The target is 4a-hydroxytetrahydrobiopterin dehydratase from Streptomycetaceae: MRDRPLDEDAVTQALTTLPGWSRTGDALTAEYRGDRARAVELYASIAALEDSADHHATVEITYNRVGFTLSTHDSGDRITWRDTDLAHRLGETCAAHGFTPRPPARGGTL

The starting binder is a nanobody (VHH): QVQLVESGGGLVQVGGSLRLSCVVSGSISDILAMGWYRQAPGKRREMVADIGRYGTASYAGSVKGRFTISRDNAKKTSYLQMNNVKPEDTGVYYCRLYSGDSYWGQGTQVTVSS

Here is the predicted structure of the unmutated complex.
Amino acid sequence: MRDRPLDEDAVTQALTTLPGWSRTGDALTAEYRGDRARAVELYASIAALEDSADHHATVEITYNRVGFTLSTHDSGDRITWRDTDLAHRLGETCAAHGFTPRPPARGGTL
Amino acid sequence: QVQLVESGGGLVQVGGSLRLSCVVSGSISDILAMGWYRQAPGKRREMVADIGRYGTASYAGSVKGRFTISRDNAKKTSYLQMNNVKPEDTGVYYCRLYSGDSYWGQGTQVTVSS
């Protein structure tokens, strides 16, 4: 295992600097929203970023929403520095294309 | 080529302080995290502290509250501030670079004496 999994305290600390991101099981997740017309260029930038980092999120694109799920397969699908670092860079890339993070939906408060 | 050069090791009295530095040189553009490991004679190399690009730090339990890791991204440098050192902190301290692969420095000796 090449990358060391982060302990709970480190993940909690990392999330304090990652607005819109949360822990879902053993992954980091977020959803960004912006202008549908810019979604394609955003994904092109994301793909280039992920390829250069040699680390890839699961990316879901629905109209004007872009969702991310991050974990490190080499570490047993755990959260590593690769995940927290890429989450920051994805957020910066989204912001550069006018996409902003959305908080998770709450069941009873639609 | 990527090179990691540690400095700041040496002899320090129990309860004293020491600051280690690790400078990264060469063609590397994507430093994900930087860390410090140590190895005492007859023991395996163990993690001491590491820090991500955006300032999140993680520490071994034995050094929490006594050691502080920091980094200067512009200088490609990490620092390990060692306070209130104990004899158990004696060992060779290695800088580690996380960038897809791991890169290691040659190590710097820290010896805690009473």
């Amino acid at each position: 295992m090449r990358d060391r999994p982060l302990d709970e305290d480190a993940v909690t600390q990392a999330l304090t600097t990652l607005p819109g991101w949360s822990r879902t099981g053993d992954a980091l997740t977020a959803e960004y929203r912006g202008d549908r017309a810019r979604a394609v260029e955003l994904y092109a930038s994301i793909a280039a970023l992920e390829d250069s980092a040699d680390h890839h999120a699961t990316v879901e694109i629905t109209y004007n929403r872009v969702g991310f799920t991050l974990s490190t397969h080499d570490s047993g699908d755990r959260i590593t520095w690769r995940d927290t670092d890429l989450a920051h860079r994805l957020g910066e890339t989204c912001a550069a294309h006018g996409f902003t993070p959305r908080p998770p939906a709450r069941g009873g408060t639609l | 080529q990527v090179q990691l050069v540690e400095s700041g090791g040496g002899l320090v009295q129990v309860g004293g302080s020491l600051r280690l530095s690790c400078v990264v040189s060469g063609s590397i553009s994507d430093i994900l995290a930087m860390g410090w490991y140590r190895q005492a004679p007859g023991k395996r190399r163990e993690m001491v502290a590491d820090i991500g690009r955006y300032g999140t730090a993680s520490y071994a339990g034995s050094v929490k509250g006594r050691f502080t890791i920091s980094r200067d991204n512009a200088k490609k440098t990490s620092y390990l501030q060692m306070n209130n050192v104990k004899p158990e902190d004696t060992g060779v301290y290695y800088c580690r670079l996380y960038s897809g692969d791991s890169y290691w420095g040659q190590g710097t000796q820290v010896t805690v004496s009473s």

Residues are numbered sequentially along each chain, not by an antibody scheme. The site centers on a target helix bearing Trp81, Arg82, Asp85, His88 and Arg89. The binder's Leu32 and Ala33 in CDR1 and Asp50 and Thr56 in CDR2 gather around Trp81, while its Arg53 and Tyr54 meet Asp85. A second target helix contributes Asp9, Ala10, Gln13 and Ala14, and a loop supplies Arg4.

Every structure and outcome here comes from prediction, not experiment. Each round edits the template, meaning the best design so far.

## Round 1: position 98

The CDR3 edit p.Tyr98Ile is predicted to weaken binding greatly. The binder's Tyr98 has no consistent target contact, yet with a smaller, branched isoleucine the nanobody cannot be placed reliably on the target. The contacts do not explain this loss. The starting design remains the template.

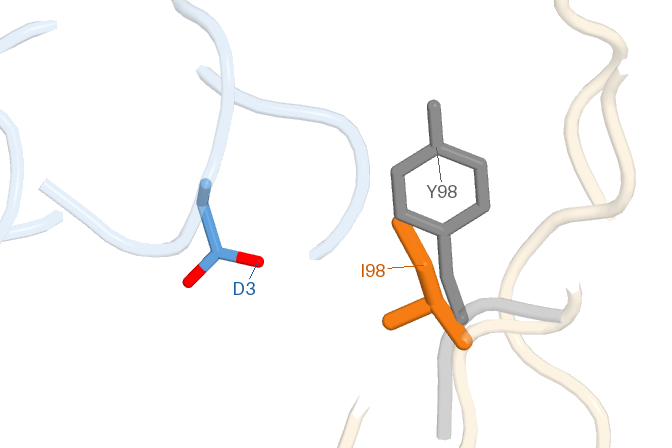
The p.Tyr98Ile variant is overlaid on the earlier pose near target Asp3, with the old side chain gray, the new one orange and the target's residues blue. Here and below, any dashes link polar atoms that lie close in one sampled model; a bond that most other predictions lack is treated as absent in the text.

## Round 2: positions 57 and 100

With p.Ala57Pro + p.Gly100Arg, the modelled interaction gets much stronger. In CDR2, proline gives up a backbone hydrogen bond to target Gln13 for light contact with Ala10, Gln13 and Trp81. In CDR3, Arg100 keeps glycine's backbone bond to target Arg82 and now lies against target Asp54, while the binder's Ser99 gains its own backbone bond to Arg82.

A positive side chain beside an aspartate may help, as may a stiffer CDR2, but neither edit is tested alone. Both enter the template.

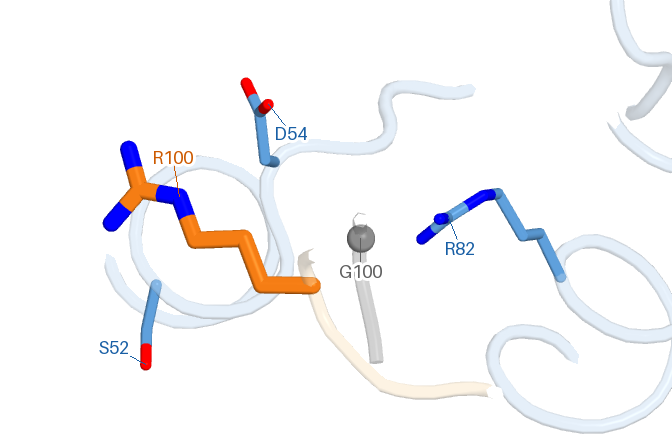
The p.Gly100Arg edit is shown with target Ser52, Asp54 and Arg82.

## Round 3: positions 32 and 99

The pair p.Leu32Thr + p.Ser99Val leaves predicted binding about the same. The shorter threonine in CDR1 still meets target Trp81 and Asp85 but no longer Arg82. In CDR3, positions 99 and 100 both lose their backbone hydrogen bonds to that arginine, suggesting that these bonds are dispensable or that something offsets them. Neither edit is kept.

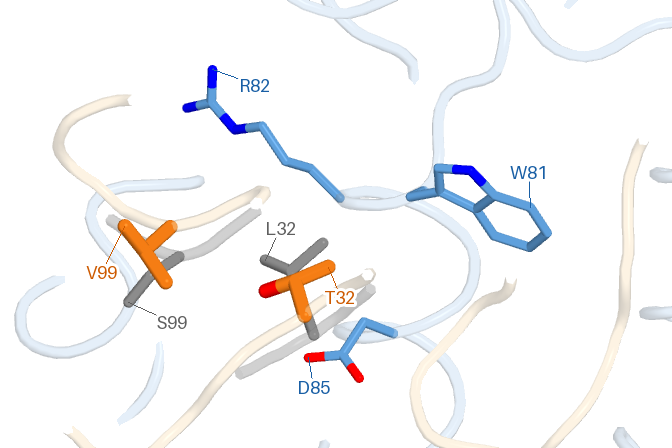
Target Trp81, Arg82 and Asp85 appear beside p.Leu32Thr + p.Ser99Val.

## Round 4: positions 30, 33 and 59

Together, p.Asp30Gly + p.Ala33Gly + p.Tyr59Phe are computed to be highly unfavorable. In the template, Asp30 forms a salt bridge with target Arg89, Ala33 rests on target Trp81, and Tyr59 grazes target Asp7. None of the replacements holds a lasting contact. Two glycines could also loosen CDR1, though the blame cannot be divided. The template stands.

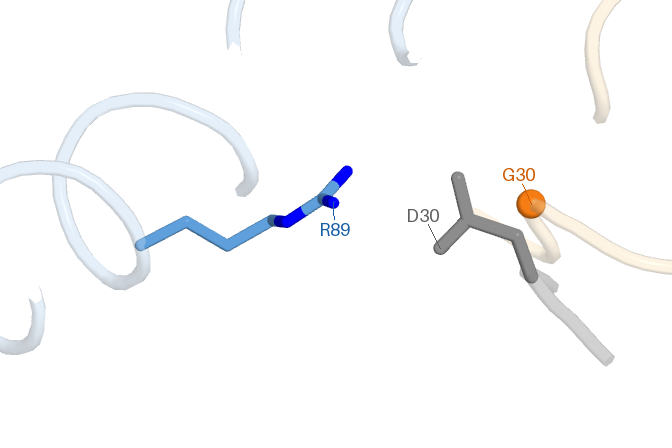
The p.Asp30Gly edit is drawn with target Arg89.

## Round 5: position 53

The charge reversal p.Arg53Glu makes the modelled interaction much weaker. Arg53 in CDR2 forms a salt bridge with target Asp85, despite lying near the positive target Arg89. With glutamate, no dependable binding arrangement emerges. Repulsion from Asp85 probably outweighs any attraction to Arg89, and the template keeps its arginine.

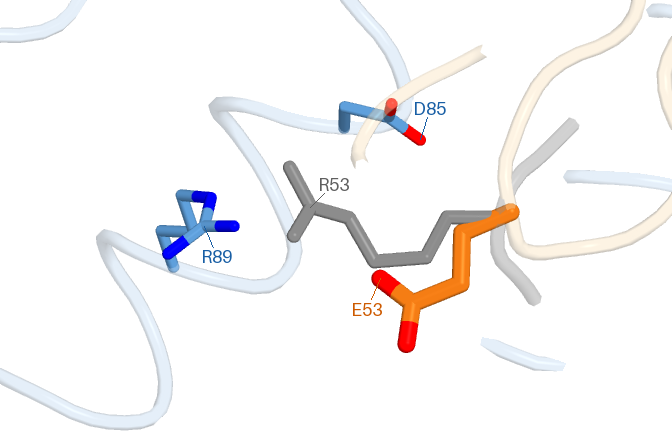
Target Asp85 and Arg89 are shown with p.Arg53Glu.

## Round 6: positions 30, 33 and 52

For p.Asp30Glu + p.Ala33Leu + p.Gly52Phe, the prediction is far weaker binding. The binder's Ala33 sits against target Trp81, its Gly52 just reaches the same residue, and its Asp30 pairs with target Arg89. All three side chains grow, and the variant has no trustworthy placement. Crowding around the tryptophan is a plausible cause, but no edit is isolated. All are dropped.

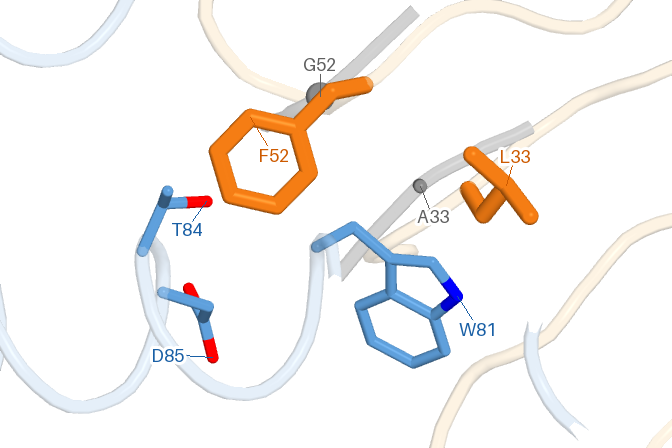
The edits p.Gly52Phe + p.Ala33Leu appear with target Trp81, Thr84 and Asp85.

## Round 7: position 32

The edit p.Leu32Ile is predicted to strengthen binding. This CDR1 position contacts target Trp81, Arg82 and Asp85 both before and after, so no new partner explains the gain. Isoleucine is just as large but branches closer to the backbone, which may fit the helix surface better or steady the loop. Ile32 joins the template.

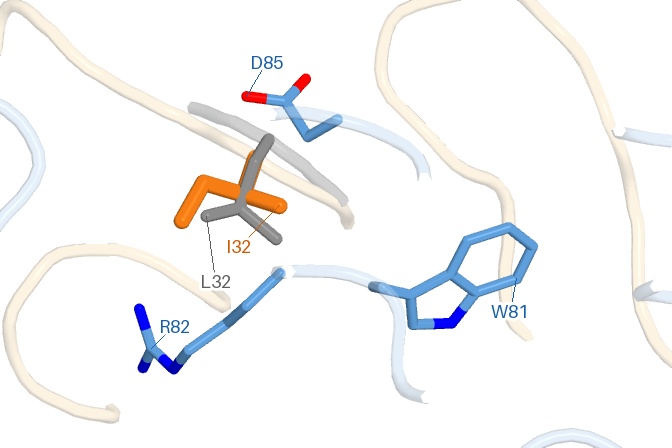
The p.Leu32Ile edit is shown against target Trp81, Arg82 and Asp85.

## Round 8: position 54

After p.Tyr54Ser, the modelled interaction gets far weaker. The CDR2 tyrosine lies against target Asp85 and His88, whereas serine only brushes target Thr17 and His88. The binder's Arg96 gains a hydrogen bond to the backbone of target Met1, apparently too little to make up for a broad aromatic surface. Tyr54 stays.

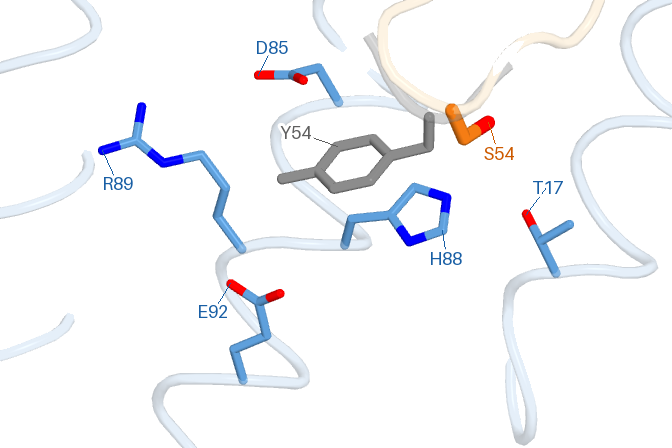
Target Thr17, Asp85, His88, Arg89 and Glu92 are drawn around p.Tyr54Ser.

## Round 9: positions 31, 96 and 98

The combination p.Ile31Leu + p.Arg96Lys + p.Tyr98Ile is computed to be favorable. Position 31 in CDR1 has no stable target contact either way, and Lys96 in CDR3 loses arginine's faint contact with target Arg2. The binder's Tyr98, which by now rests on target Trp81, gives way to an isoleucine that skims target Asp3, Trp81 and Arg82.

These contacts do not account for the gain. The same p.Tyr98Ile edit is highly unfavorable in the round 1 prediction, so its effect seems to depend on the surrounding sequence. All three edits are carried forward.

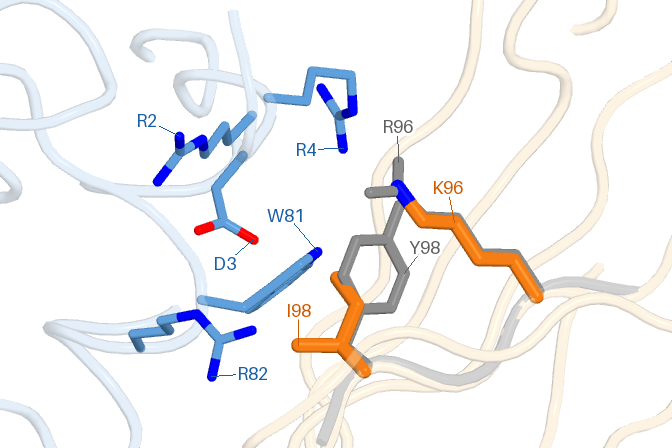
The edits p.Tyr98Ile + p.Arg96Lys are shown with target Arg2, Asp3, Arg4, Trp81 and Arg82.

## Round 10: positions 50 and 56

Predicted binding weakens sharply with p.Asp50Gly + p.Thr56Gln. The binder's Asp50 forms a salt bridge with target Arg4 and both touches and hydrogen-bonds to target Trp81. Its Thr56 nestles among target Gln13, Ala14 and Trp81. The variant's position on the target is uncertain, perhaps because glycine removes the carboxylate, glutamine is too long, or both. The template is unchanged.

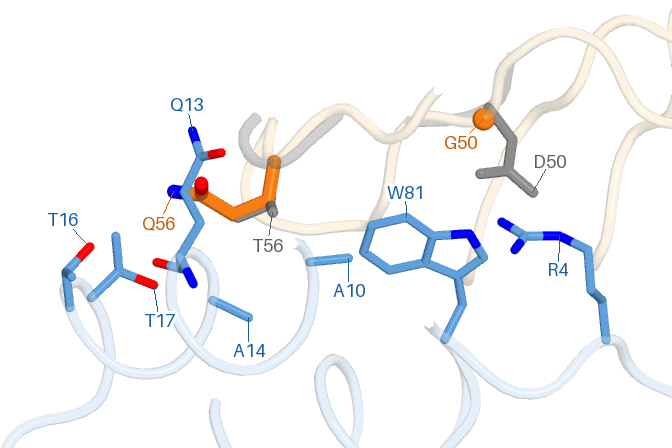
Overlaid on the earlier pose, p.Thr56Gln + p.Asp50Gly appear with target residues including Arg4, Gln13, Ala14 and Trp81.

## Round 11: positions 51, 56 and 99

The set p.Ile51Gln + p.Thr56Tyr + p.Ser99Glu is predicted to weaken binding greatly. Binder position 51 still grazes target Trp81, and position 99 retains its backbone bond to target Arg82. Tyr56, however, keeps only target Gln13, losing Ala14 and Trp81. Elsewhere, binder Lys64 loses its salt bridge to target Asp9, and binder Asp30 no longer sits near the like-charged target Asp85. An oversized ring may shift the nanobody, though the other edits could contribute. None is kept.

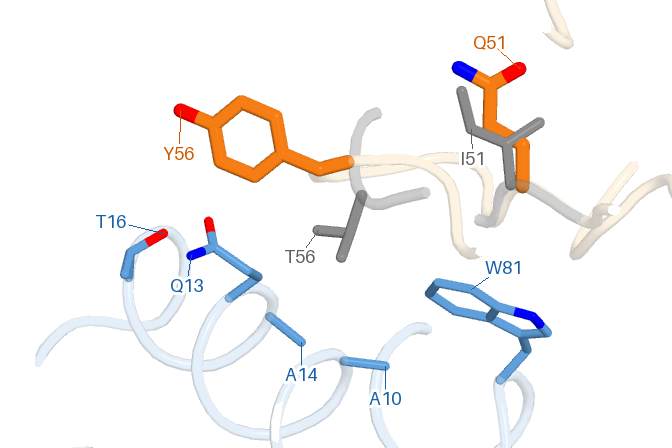
Target Ala10, Gln13, Ala14, Thr16 and Trp81 accompany p.Thr56Tyr + p.Ile51Gln.

## Round 12: positions 52, 57 and 59

The CDR2 edits p.Gly52Ser + p.Pro57Tyr + p.Tyr59Leu are computed to be roughly neutral. The binder's new Ser52 meets target Trp81 more fully than glycine does, and its Tyr57 leans on target Gln13 and makes a backbone hydrogen bond to it. Leu59 loses a slight contact with target Asp7, and binder Asp30 is again clear of target Asp85. Added contacts evidently need not improve a prediction. The template stays as it is.

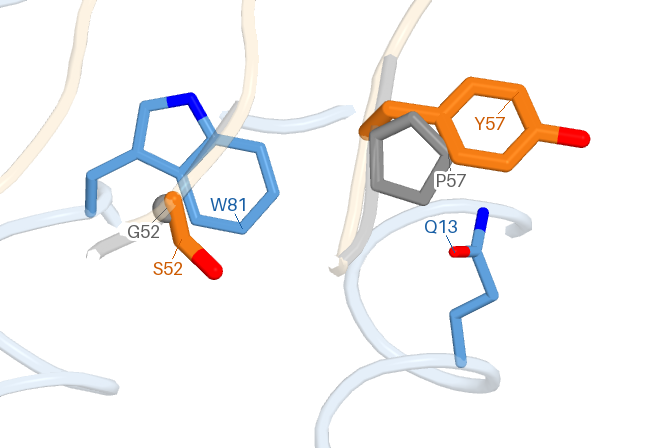
The edits p.Pro57Tyr + p.Gly52Ser are drawn with target Gln13 and Trp81.

## Round 13: position 30

With p.Asp30Leu, the modelled interaction gets weaker. Leucine in CDR1 contacts target Ala53 and removes a negative charge near target Asp85, but forfeits the salt bridge to target Arg89. The binder's Tyr54 also trades its contact with Asp85 for a hydrogen bond to target Glu92. The salt bridge seems worth the nearby repulsion, and Asp30 is retained.

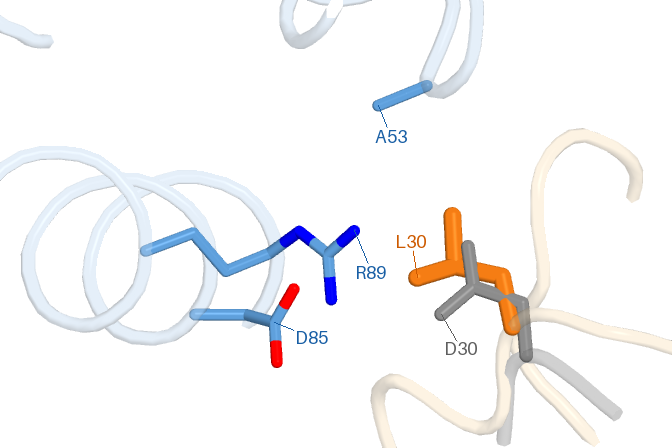
The p.Asp30Leu edit appears with target Ala53, Asp85 and Arg89.

## Round 14: positions 30, 50 and 53

Combining p.Asp30Ser + p.Asp50Lys + p.Arg53Leu is computed to be very unfavorable. The edits remove the binder's salt bridges to target Arg89, Arg4 and Asp85, respectively, and no reliable complex is predicted. Lys50 would also bring a positive charge toward Arg4. Lost charge complementarity is the likely explanation, and the variant is set aside.

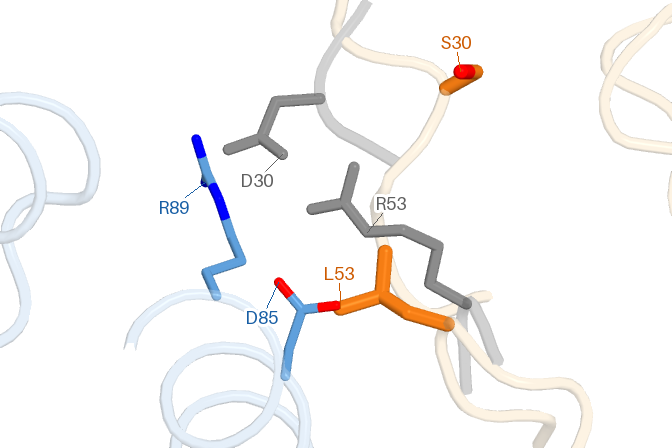
Laid onto the earlier pose, p.Arg53Leu + p.Asp30Ser are shown with target Asp85 and Arg89.

## Round 15: positions 56, 96 and 98

The modelled interaction becomes much weaker under p.Thr56Asn + p.Lys96Gln + p.Ile98Tyr. Asn56 in CDR2 preserves contact with target Gln13, Ala14 and Trp81 and adds a hydrogen bond to target Thr17. In CDR3, position 96 still has no regular partner, while the restored Tyr98 sits more fully on Trp81 than isoleucine does. The contacts offer no clear reason for so large a loss. The edits are discarded.

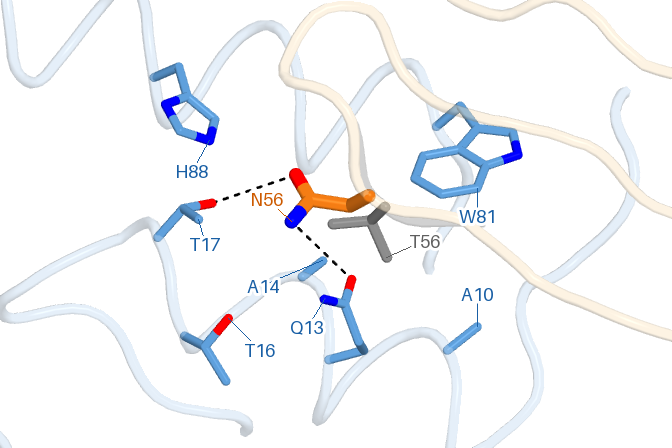
The p.Thr56Asn edit is shown among target residues including Gln13, Ala14, Thr17 and Trp81.

## Round 16: position 56

On its own, p.Thr56Lys is predicted to weaken binding. Threonine's close fit against target Gln13, Ala14 and Trp81 becomes glancing contact with Gln13, Thr16 and Trp81, and binder Lys64 loses its salt bridge to target Asp9. New hydrogen bonds link binder Arg100 to the backbone of target Asp51, and binder Ser102 to target Arg82, but do not appear to compensate. A long, charged side chain probably fits this spot poorly. Thr56 stays.

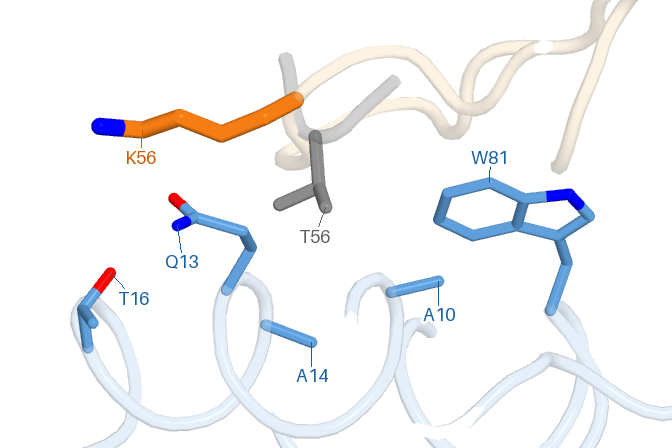
Target Ala10, Gln13, Ala14, Thr16 and Trp81 are drawn with p.Thr56Lys.

## Round 17: position 54

The edit p.Tyr54Thr is computed to be unfavorable. The CDR2 ring's contacts with target Asp85 and His88 disappear, leaving threonine just within reach of target Thr17. As with serine in round 8, a small hydroxyl-bearing side chain seems unable to stand in for the aromatic ring. The template keeps tyrosine.

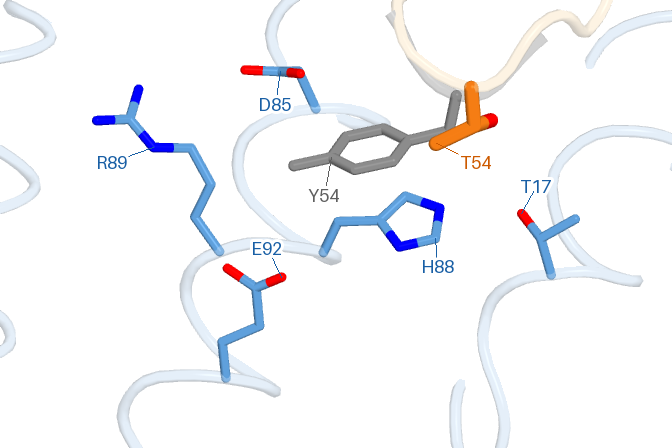
The p.Tyr54Thr edit appears with target Thr17, Asp85, His88, Arg89 and Glu92.

## Round 18: positions 51, 56 and 59

Binding is predicted to weaken greatly with p.Ile51Leu + p.Thr56Val + p.Tyr59Asn. All three CDR2 positions keep their target partners: Trp81 lightly for 51, Gln13, Ala14 and Trp81 for 56, and Asp7 lightly for 59. Binder Asp30 even loses its closeness to target Asp85, so the contacts leave the result unexplained. Valine mimics threonine's shape without its hydroxyl, which might matter, but the accompanying edits prevent a conclusion. None is adopted.

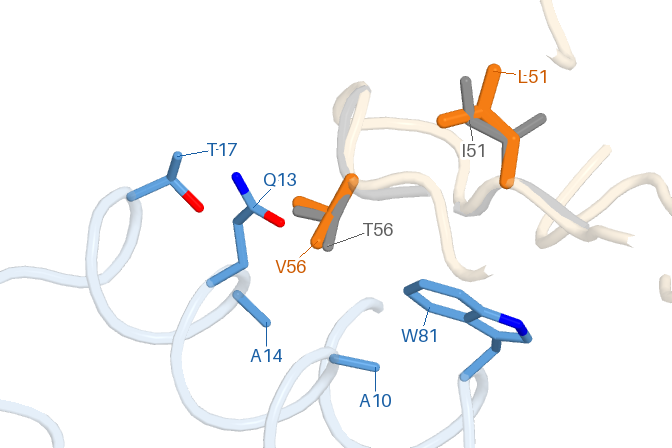
The edits p.Thr56Val + p.Ile51Leu are shown with target Ala10, Gln13, Ala14, Thr17 and Trp81.

## Round 19: position 50

The edit p.Asp50Tyr leaves the modelled interaction far weaker. Aspartate in CDR2 engages both target Arg4 and Trp81, whereas the tyrosine variant finds no convincing placement. A neutral ring cannot form the salt bridge and may crowd the tryptophan. Asp50 remains.

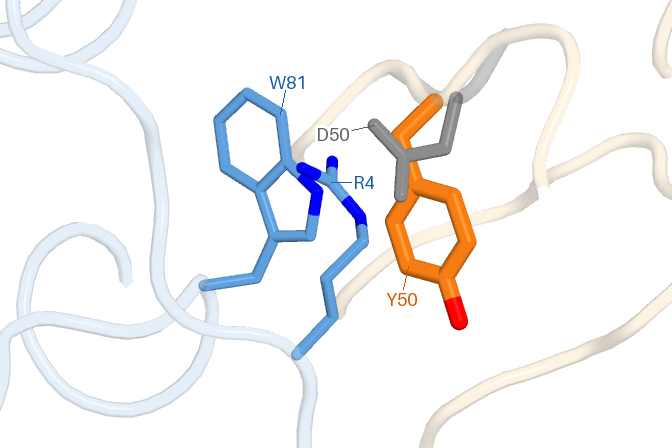
Target Arg4 and Trp81 are shown with p.Asp50Tyr, overlaid on the earlier pose.

## The resulting design

The best design is the template from round 9: QVQLVESGGGLVQVGGSLRLSCVVSGSISDLIAMGWYRQAPGKRREMVADIGRYGTPSYAGSVKGRFTISRDNAKKTSYLQMNNVKPEDTGVYYCKLISRDSYWGQGTQVTVSS

It carries p.Ile31Leu + p.Leu32Ile + p.Ala57Pro + p.Arg96Lys + p.Tyr98Ile + p.Gly100Arg. Its interface is modelled with confidence, and its predicted binding is much stronger than the starting design's.

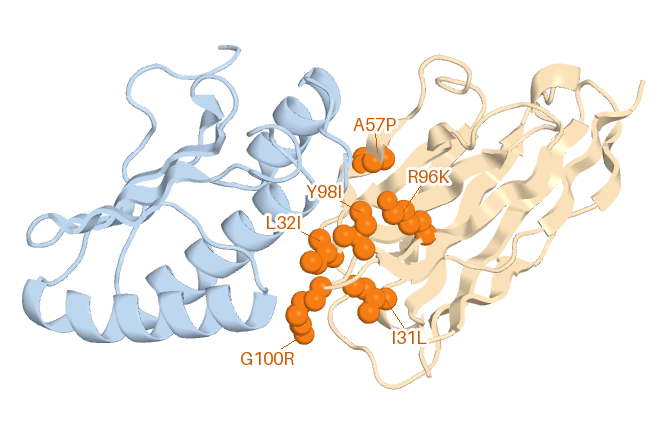
The whole final complex shows the target in pale blue, the binder in pale orange and side chains that differ from the start as orange spheres.

## What this target wants

The predictions favor a binder that surrounds target Trp81 with compact side chains: a branched, hydrophobic Ile32, a small Ala33, an acidic Asp50 and Thr56. They also favor matched charges, with binder Asp50 facing target Arg4, binder Arg53 facing target Asp85 and binder Asp30 facing target Arg89, plus an aromatic Tyr54 against target Asp85 and His88. Framework Met47 and Lys64 contact target Arg4 and Asp9, respectively, but are untested. The binder's Pro57 and Arg100 are favored as a pair, and Leu31, Lys96 and Ile98 as a group.

The predictions argue against removing or reversing the charges at binder positions 30, 50 and 53, or shrinking Tyr54. Every variant that replaces Ala33 or Thr56 also fares worse, although only lysine at 56 is tested alone. Preserving this fit and charge pattern looks more promising than adding hydrogen bonds at the edge of the site.